The nanobody studied here covers a mostly helical surface of YtrA, an HTH-type transcriptional repressor from Candidatus Cloacimonadota. Exposed isoleucines and a proline lie among polar and charged side chains, with a loop and some strand residues completing the site.

Target sequence: MKIFNAEAPIYLQLRQHIEELILDKALQEEEAIPSIRVMSRDYKLNPITVGNALSSLVDEGILYKKRGVGMYVSPDARQLIIATRGKDFVKEKLEPVLVNARQLEVPKEELYRIIDDIYGGKDE

Starting nanobody: AVQLQASGGGFVQPGGSLRLSCAASGFSVSTAVTGWFRQAPGKEREFVSAIIVIDDDTYYADSVKGRFTISRDNSKNTVYLQMNSLRAEDTATYYCAAGVKIGGTGLVKEYWGQGTQVTVSS

Co-folded model of the target and the binder:
Amino acid sequence: MKIFNAEAPIYLQLRQHIEELILDKALQEEEAIPSIRVMSRDYKLNPITVGNALSSLVDEGILYKKRGVGMYVSPDARQLIIATRGKDFVKEKLEPVLVNARQLEVPKEELYRIIDDIYGGKDE
Amino acid sequence: AVQLQASGGGFVQPGGSLRLSCAASGFSVSTAVTGWFRQAPGKEREFVSAIIVIDDDTYYADSVKGRFTISRDNSKNTVYLQMNSLRAEDTATYYCAAGVKIGGTGLVKEYWGQGTQVTVSS
């Protein structure tokens, strides 16, 4: 029940973690990822959960398998993650947070400062 | 509809053998992550074995290595667990499980079979 419960998507948490490592360039494109055995031990997850996460990433083209060698970050992985996770991000994730910020009376000027701080220095 | 049907449990003496079967419908075992879990009364469900097609390999809990063998028959869409050298501590309800891709979503839905009882008694 706990591991394969549809209400406890631990494999999605692992998938998101791997995607974040790719977005942060902590995992480079074309770099080998740890084996299922290593990830199961290090994250204390059963191999089925790790397998589900990796299968999902391979099916979406974020990872690819080299037969007999292991799994690697795809050459277009960052672009795919940005395109996939950016779709509906504003509506599904950002807007609800901003509605809550308005309800908590966070000043708009503070939001702009936070935006400037986070986006500042990129693409300069 | 996705279904998993586990069978093959029973009563066996220590040192004996059983083969569990998990017949799948609604998806192909050749493309899914499949495996077995077990749960003894009063204990948490624990991982037993998996066949993970993505790295083309099989996995076992330390407590069953060398005694249990997982396999699949793609033509029968069935996963098997051959259990040899059974011990009293192997007594549990055994569940087969699969991670099945939900088309076009990038999500995996987890399905569980009904358990089959294995009882090893001296």

All structures and binding effects below are computed, and only experiments could confirm them. Numbering runs sequentially along each chain, not by an antibody scheme. Each variant is built on the running best and compared with it.

## Variant 1: p.Asp55Leu

Asp55, in the binder's CDR2, rests against target Ile36. Is p.Asp55Leu bad news for binding?

Prediction: Yes, binding is expected to weaken, and the starting design stays. No reliable pose emerges. Leucine might seem a natural partner for isoleucine, but this position may need a polar side chain.

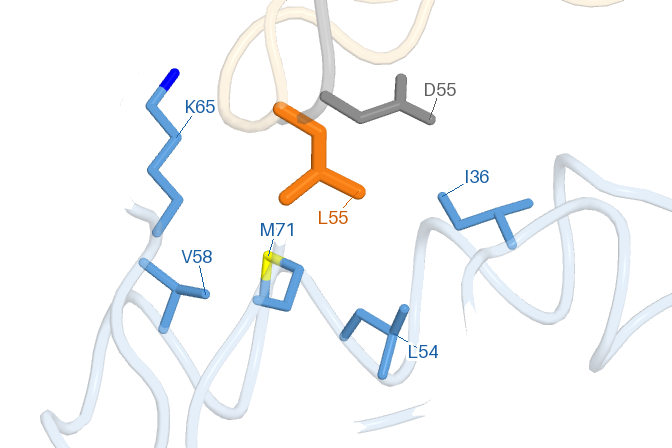
The p.Asp55Leu change, with the old side chain gray, the new one orange and target residues, including Ile36 and Lys65, blue. Each close-up shows one of several predicted models, with close polar atoms joined by dashes; the text goes by what most predictions agree on, which may be fewer bonds.

## Variant 2: p.Ala50Leu and p.Glu110Arg

Ala50 in CDR2 sits against target Ile48, while Glu110 in CDR3 grazes target Asn52. Are p.Ala50Leu and p.Glu110Arg together likely to harm binding?

Prediction: Yes, likely very harmful, so neither is kept. The binder cannot be placed with confidence. Leucine may crowd Ile48, though the charge reversal could also contribute.

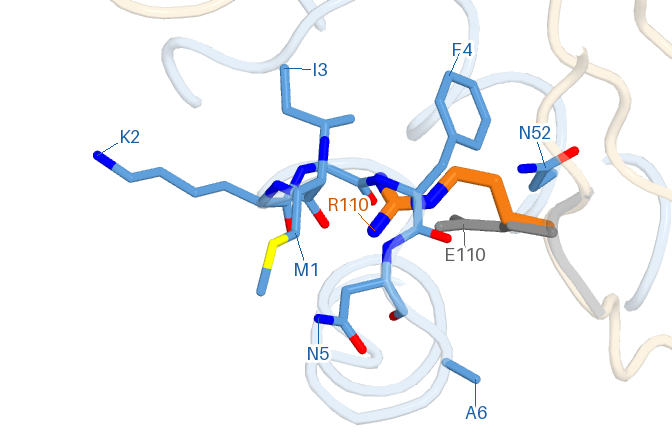
The p.Glu110Arg change, laid onto the earlier design's pose, with target Asn52 and Met1 through Ala6.

## Variant 3: p.Val33Trp and p.Leu107Met

Val33 in CDR1 contacts target Ile48 and Gly51, and Leu107 in CDR3 brushes target Tyr11 and Leu12. At your best estimate, do p.Val33Trp and p.Leu107Met strengthen, weaken or preserve binding?

Prediction: They strengthen it, by this estimate, and both join the running best. Trp33 keeps the Ile48 contact and adds a hydrogen bond to target Asn52, while Met107 finds no steady partner. The new bond may outweigh losses elsewhere, including binder Val108's backbone bond to target Tyr11, but the two changes cannot be credited separately.

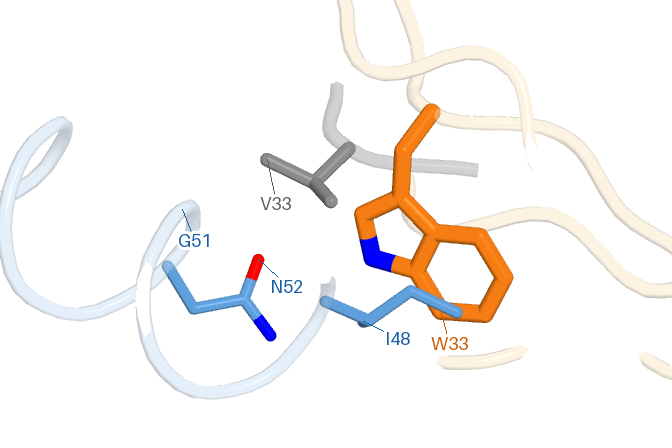
The p.Val33Trp change beside target Ile48, Gly51 and Asn52.

## Variant 4: p.Thr58Leu and p.Gly106Met

Thr58 in CDR2 hydrogen-bonds through its backbone to target Arg37. Gly106 in CDR3 now only skims target Ser56 and Asp59. How does a binder with p.Thr58Leu and p.Gly106Met compare with the running best?

Prediction: It probably underperforms, and is set aside. Leu58 keeps the backbone bond, and Met106 leans on Asp59. A greasy side chain may suit that acidic spot poorly, although the contacts do not settle the cause.

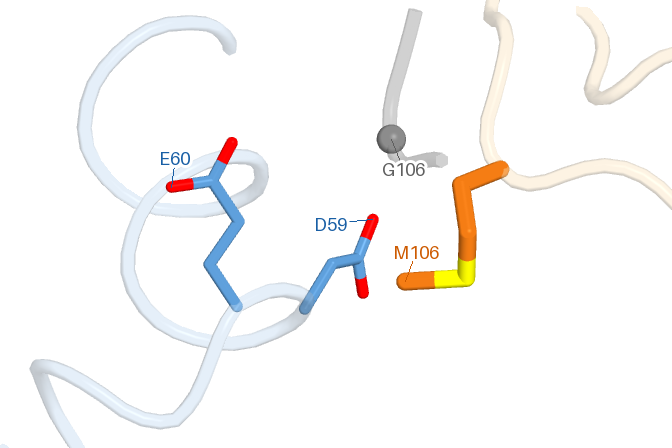
The p.Gly106Met change beside target Asp59 and Glu60.

## Variant 5: p.Tyr59Asn

Tyr59 in CDR2 lies against target Ile36, Arg37 and Pro47. Is p.Tyr59Asn worth pursuing for binding?

Prediction: No, it is predicted to bind far worse, so tyrosine stays. No dependable complex is found. Asparagine is probably too small and polar to replace a ring spanning this patch.

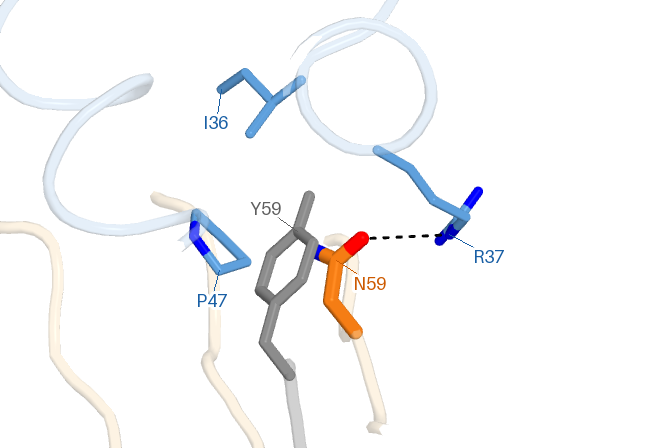
The p.Tyr59Asn change beside target Ile36, Arg37 and Pro47.

## Variant 6: p.Trp33Ser and p.Ala50Asp

Binder Trp33 and Ala50 both touch target Ile48, and Trp33 also bonds to target Asn52. Would p.Trp33Ser with p.Ala50Asp be bad news?

Prediction: Yes, modelled binding weakens, and both are dropped. Ser33 touches Ile48 but lacks the Asn52 bond. Asp50 hydrogen-bonds to Ile48's backbone, while binder Phe47 loses its contact with that residue. The missing bond or a charge beside a hydrophobic side chain may outweigh the backbone bonds that CDR3 regains.

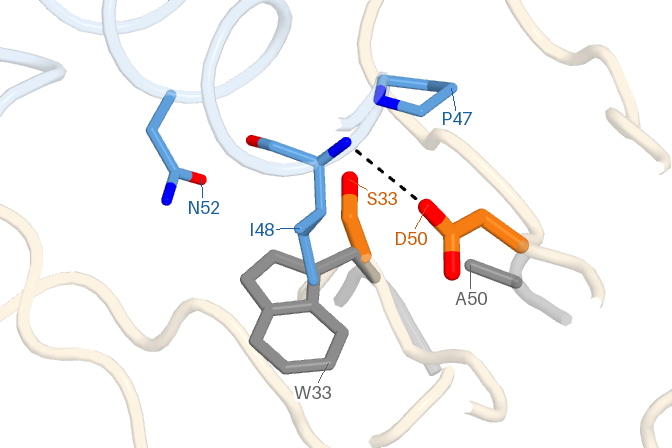
The p.Trp33Ser and p.Ala50Asp changes with target Pro47, Ile48 and Asn52.

## Variant 7: p.Val53Trp

Val53 in CDR2 hardly reaches target Lys65. Is p.Val53Trp likely to be harmful to binding?

Prediction: No, likely neutral, and valine is retained. Tryptophan makes the same marginal contact, suggesting that its bulk stays outside the interface. Target Asn52 loses its bond to binder Trp33 but gains packing from binder Val108, which may compensate.

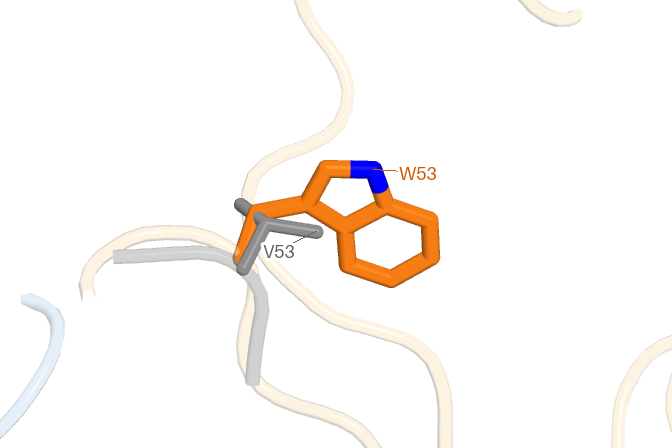
The p.Val53Trp change, with no target residue near enough to draw.

## Variant 8: p.Tyr59Glu and p.Val108Arg

Binder Tyr59 covers target Ile36, Arg37 and Pro47, while Val108 in CDR3 lightly touches target Asn52. Would you expect p.Tyr59Glu and p.Val108Arg to strengthen, weaken or preserve binding?

Prediction: They weaken it greatly, by this estimate, and are discarded. The pose becomes uncertain. Glutamate could in principle pair with Arg37, but losing the ring is probably costly, as in variant 5. The arginine's share is unknown.

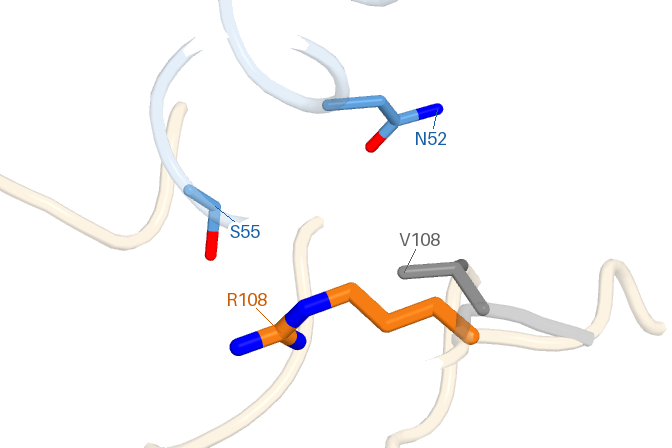
The p.Val108Arg change, laid onto the earlier design's pose, near target Asn52 and Ser55.

## Variant 9: p.Ala50Ile

Binder Ala50 meets target Ile48 with a side chain of just one methyl group. How does p.Ala50Ile fare against the running best?

Prediction: It probably underperforms by a wide margin, so alanine stays. No convincing pose remains. Since leucine and aspartate here also appear in poorer variants, the likely problem is lack of room.

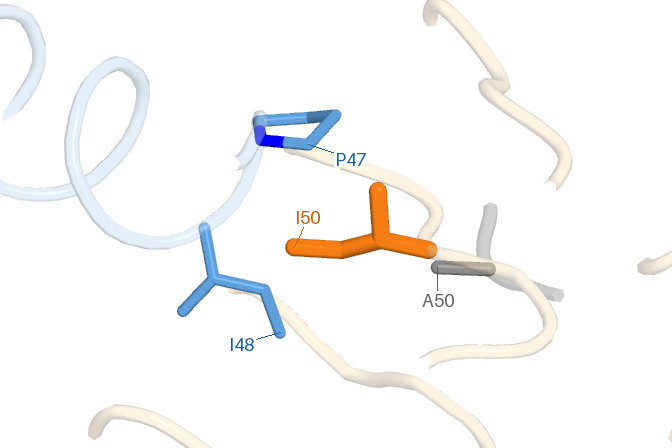
The p.Ala50Ile change beside target Pro47 and Ile48.

## Variant 10: p.Trp33Val and p.Ile52Pro

Binder Trp33 touches target Ile48 and bonds to target Asn52, and Ile52 in CDR2 rests on target Pro47 and Ile48. Are p.Trp33Val and p.Ile52Pro bad news for binding?

Prediction: Yes, computed binding falls, and neither is carried forward. Val33 contacts target Ile48, Gly51 and Asn52, but its side chain cannot hydrogen-bond. Pro52 touches target Ile36 in place of Pro47 and Ile48. Either loss could explain the decline.

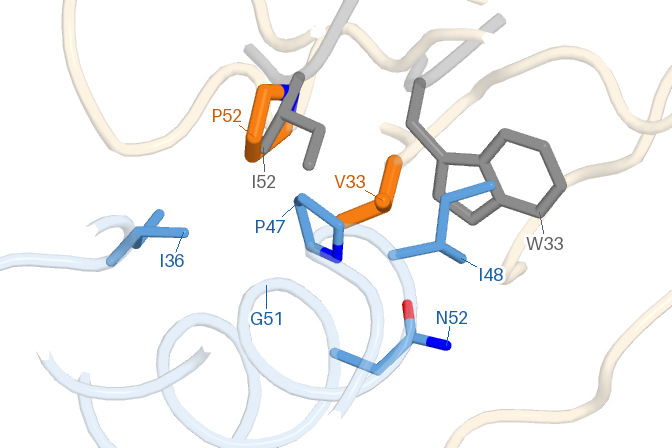
The p.Trp33Val and p.Ile52Pro changes with target Ile36, Pro47, Ile48, Gly51 and Asn52.

## Variant 11: p.Asp57Ser

Asp57 in CDR2 forms a salt bridge with target Arg37. May I ask whether p.Asp57Ser is bad news?

Prediction: Yes, very bad news for predicted binding, and aspartate remains. The binder has no well-defined placement. Serine is polar but uncharged, so the result suggests that pairing with Arg37's positive charge anchors this loop.

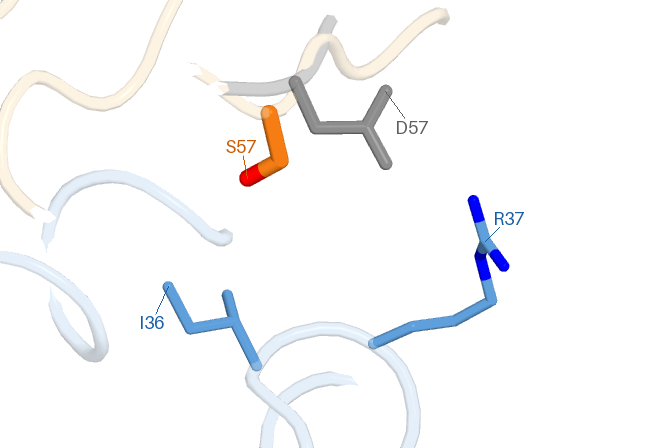
The p.Asp57Ser change beside target Ile36 and Arg37.

## Variant 12: p.Trp33Phe and p.Thr105Glu

Binder Trp33 lies on target Ile48 and bonds to target Asn52, while Thr105 in CDR3 just reaches target Asp59. Are p.Trp33Phe and p.Thr105Glu likely to harm binding?

Prediction: Yes, likely severely, and the running best stands. Phe33 contacts target Gly51, Asn52 and Ser55 without a hydrogen bond, and Glu105 grazes target Glu60. The lost bond and repulsion between acidic side chains are both plausible causes.

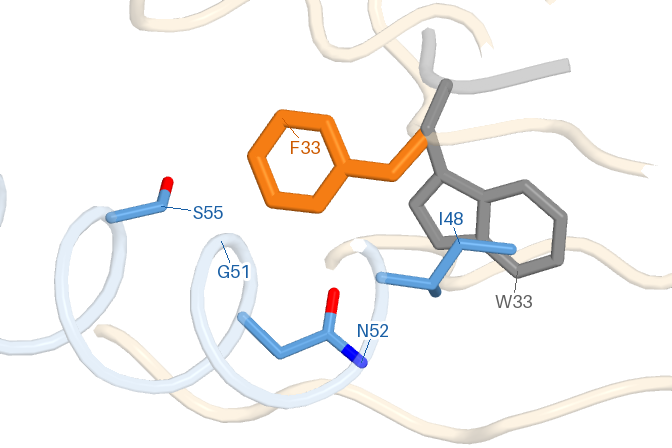
The p.Trp33Phe change with target Ile48, Gly51, Asn52 and Ser55.

## Variant 13: p.Trp33Asn

Binder Trp33 offers both bulk against target Ile48 and a hydrogen bond to target Asn52. At your best estimate, does p.Trp33Asn strengthen, weaken or preserve binding?

Prediction: It strengthens binding greatly, by this estimate, and becomes the running best. Asn33 keeps the Asn52 bond and gives up Ile48. Binder Phe37 regains target Asn46, and the backbones of binder Gly106 and Val108 bond again to target Ser56 and Tyr11, respectively. Binder Phe47 loses Ile48, and binder Lys101 loses a bond to target Ser55.

Serine, valine and phenylalanine here also accompany restored contacts, but none bonds to Asn52. Asparagine may succeed by making that bond while letting its neighbours settle.

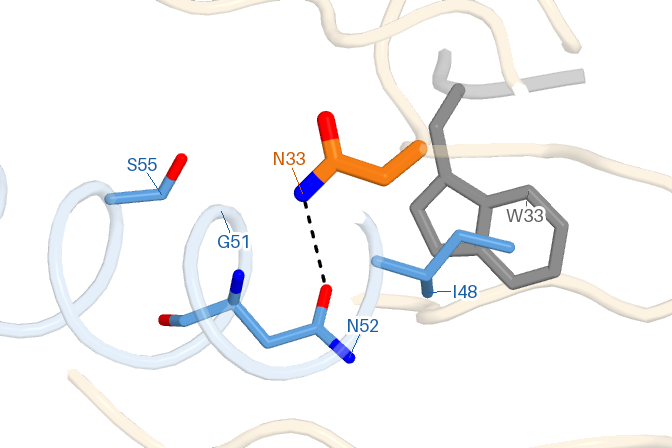
The p.Trp33Asn change with target Ile48, Gly51, Asn52 and Ser55.

## Variant 14: p.Gly106Ser

The backbone of binder Gly106 now hydrogen-bonds to target Arg15 and Ser56. How does p.Gly106Ser compare with the running best?

Prediction: It probably matches it, and is not adopted. Ser106 keeps the backbone bond to Ser56, nestles against that residue and bonds to target Glu60, while binder Met107 gains contact with target Leu12. Losing the Arg15 bond may cancel these gains.

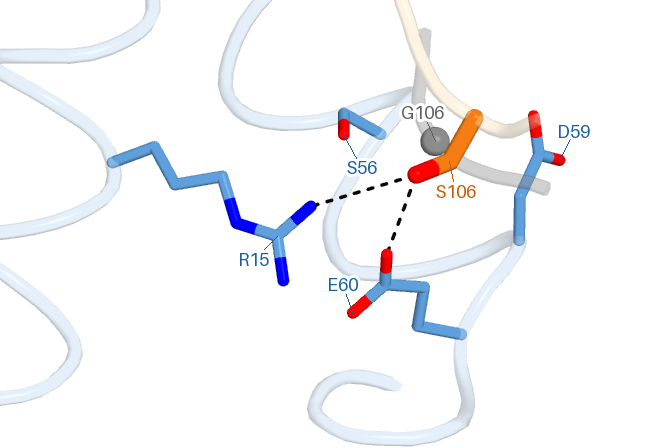
The p.Gly106Ser change with target Arg15, Ser56, Asp59 and Glu60.

## Variant 15: p.Gly99Ser and p.Gly106Ser

Gly99 in CDR3 makes only glancing contact with target Asn52, and binder Gly106 bonds through its backbone to target Arg15 and Ser56. Is p.Gly99Ser with p.Gly106Ser worth pursuing?

Prediction: Yes, it is predicted to bind better, and both changes are kept. Ser99 hydrogen-bonds to Asn52. Ser106 bonds to target Arg15, Ser56 and Glu60 and touches target Asp59. Because p.Gly106Ser alone is about neutral, the gain probably depends on Ser99, by itself or in cooperation with Ser106.

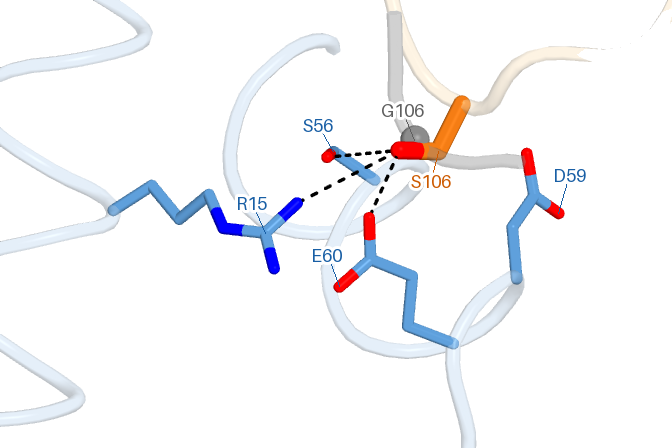
The p.Gly106Ser change in this variant, with target Arg15, Ser56, Asp59 and Glu60.

## What this target wants

Variant 15 is the best overall, with a confidently modelled interface and far better predicted binding than the start. It differs from the start by p.Val33Asn, p.Gly99Ser, p.Gly106Ser and p.Leu107Met.

Final nanobody: AVQLQASGGGFVQPGGSLRLSCAASGFSVSTANTGWFRQAPGKEREFVSAIIVIDDDTYYADSVKGRFTISRDNSKNTVYLQMNSLRAEDTATYYCAASVKIGGTSMVKEYWGQGTQVTVSS

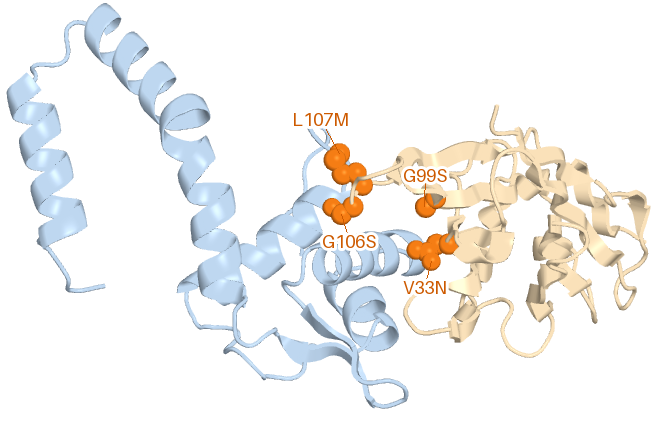
The whole final complex, with the target pale blue, the binder pale orange and side chains that differ from the start as orange spheres.

The predictions favor a close hydrophobic fit around target Pro47 and Ile48, supplied by the binder's framework Phe37 and Phe47, its Ile52 and a small Ala50. Around target Ile36 and Arg37, they favor an aromatic ring at binder position 59 and aspartates at 55 and 57. Binder Ile54 against target Val58 and Met71, and binder Lys101 paired with target Asp59, extend the modelled interface, though neither is varied.

On the polar part of the site, the predictions favor compact hydrogen-bonding side chains: binder Asn33 and Ser99 at target Asn52 and, alongside Ser99, binder Ser106 at target Arg15, Ser56 and Glu60. They argue against enlarging binder Ala50, removing the Tyr59 ring or the Asp57 charge, and putting leucine at 55. Methionine at binder position 106 and glutamate at 105 are also suspect, although each appears only with another change.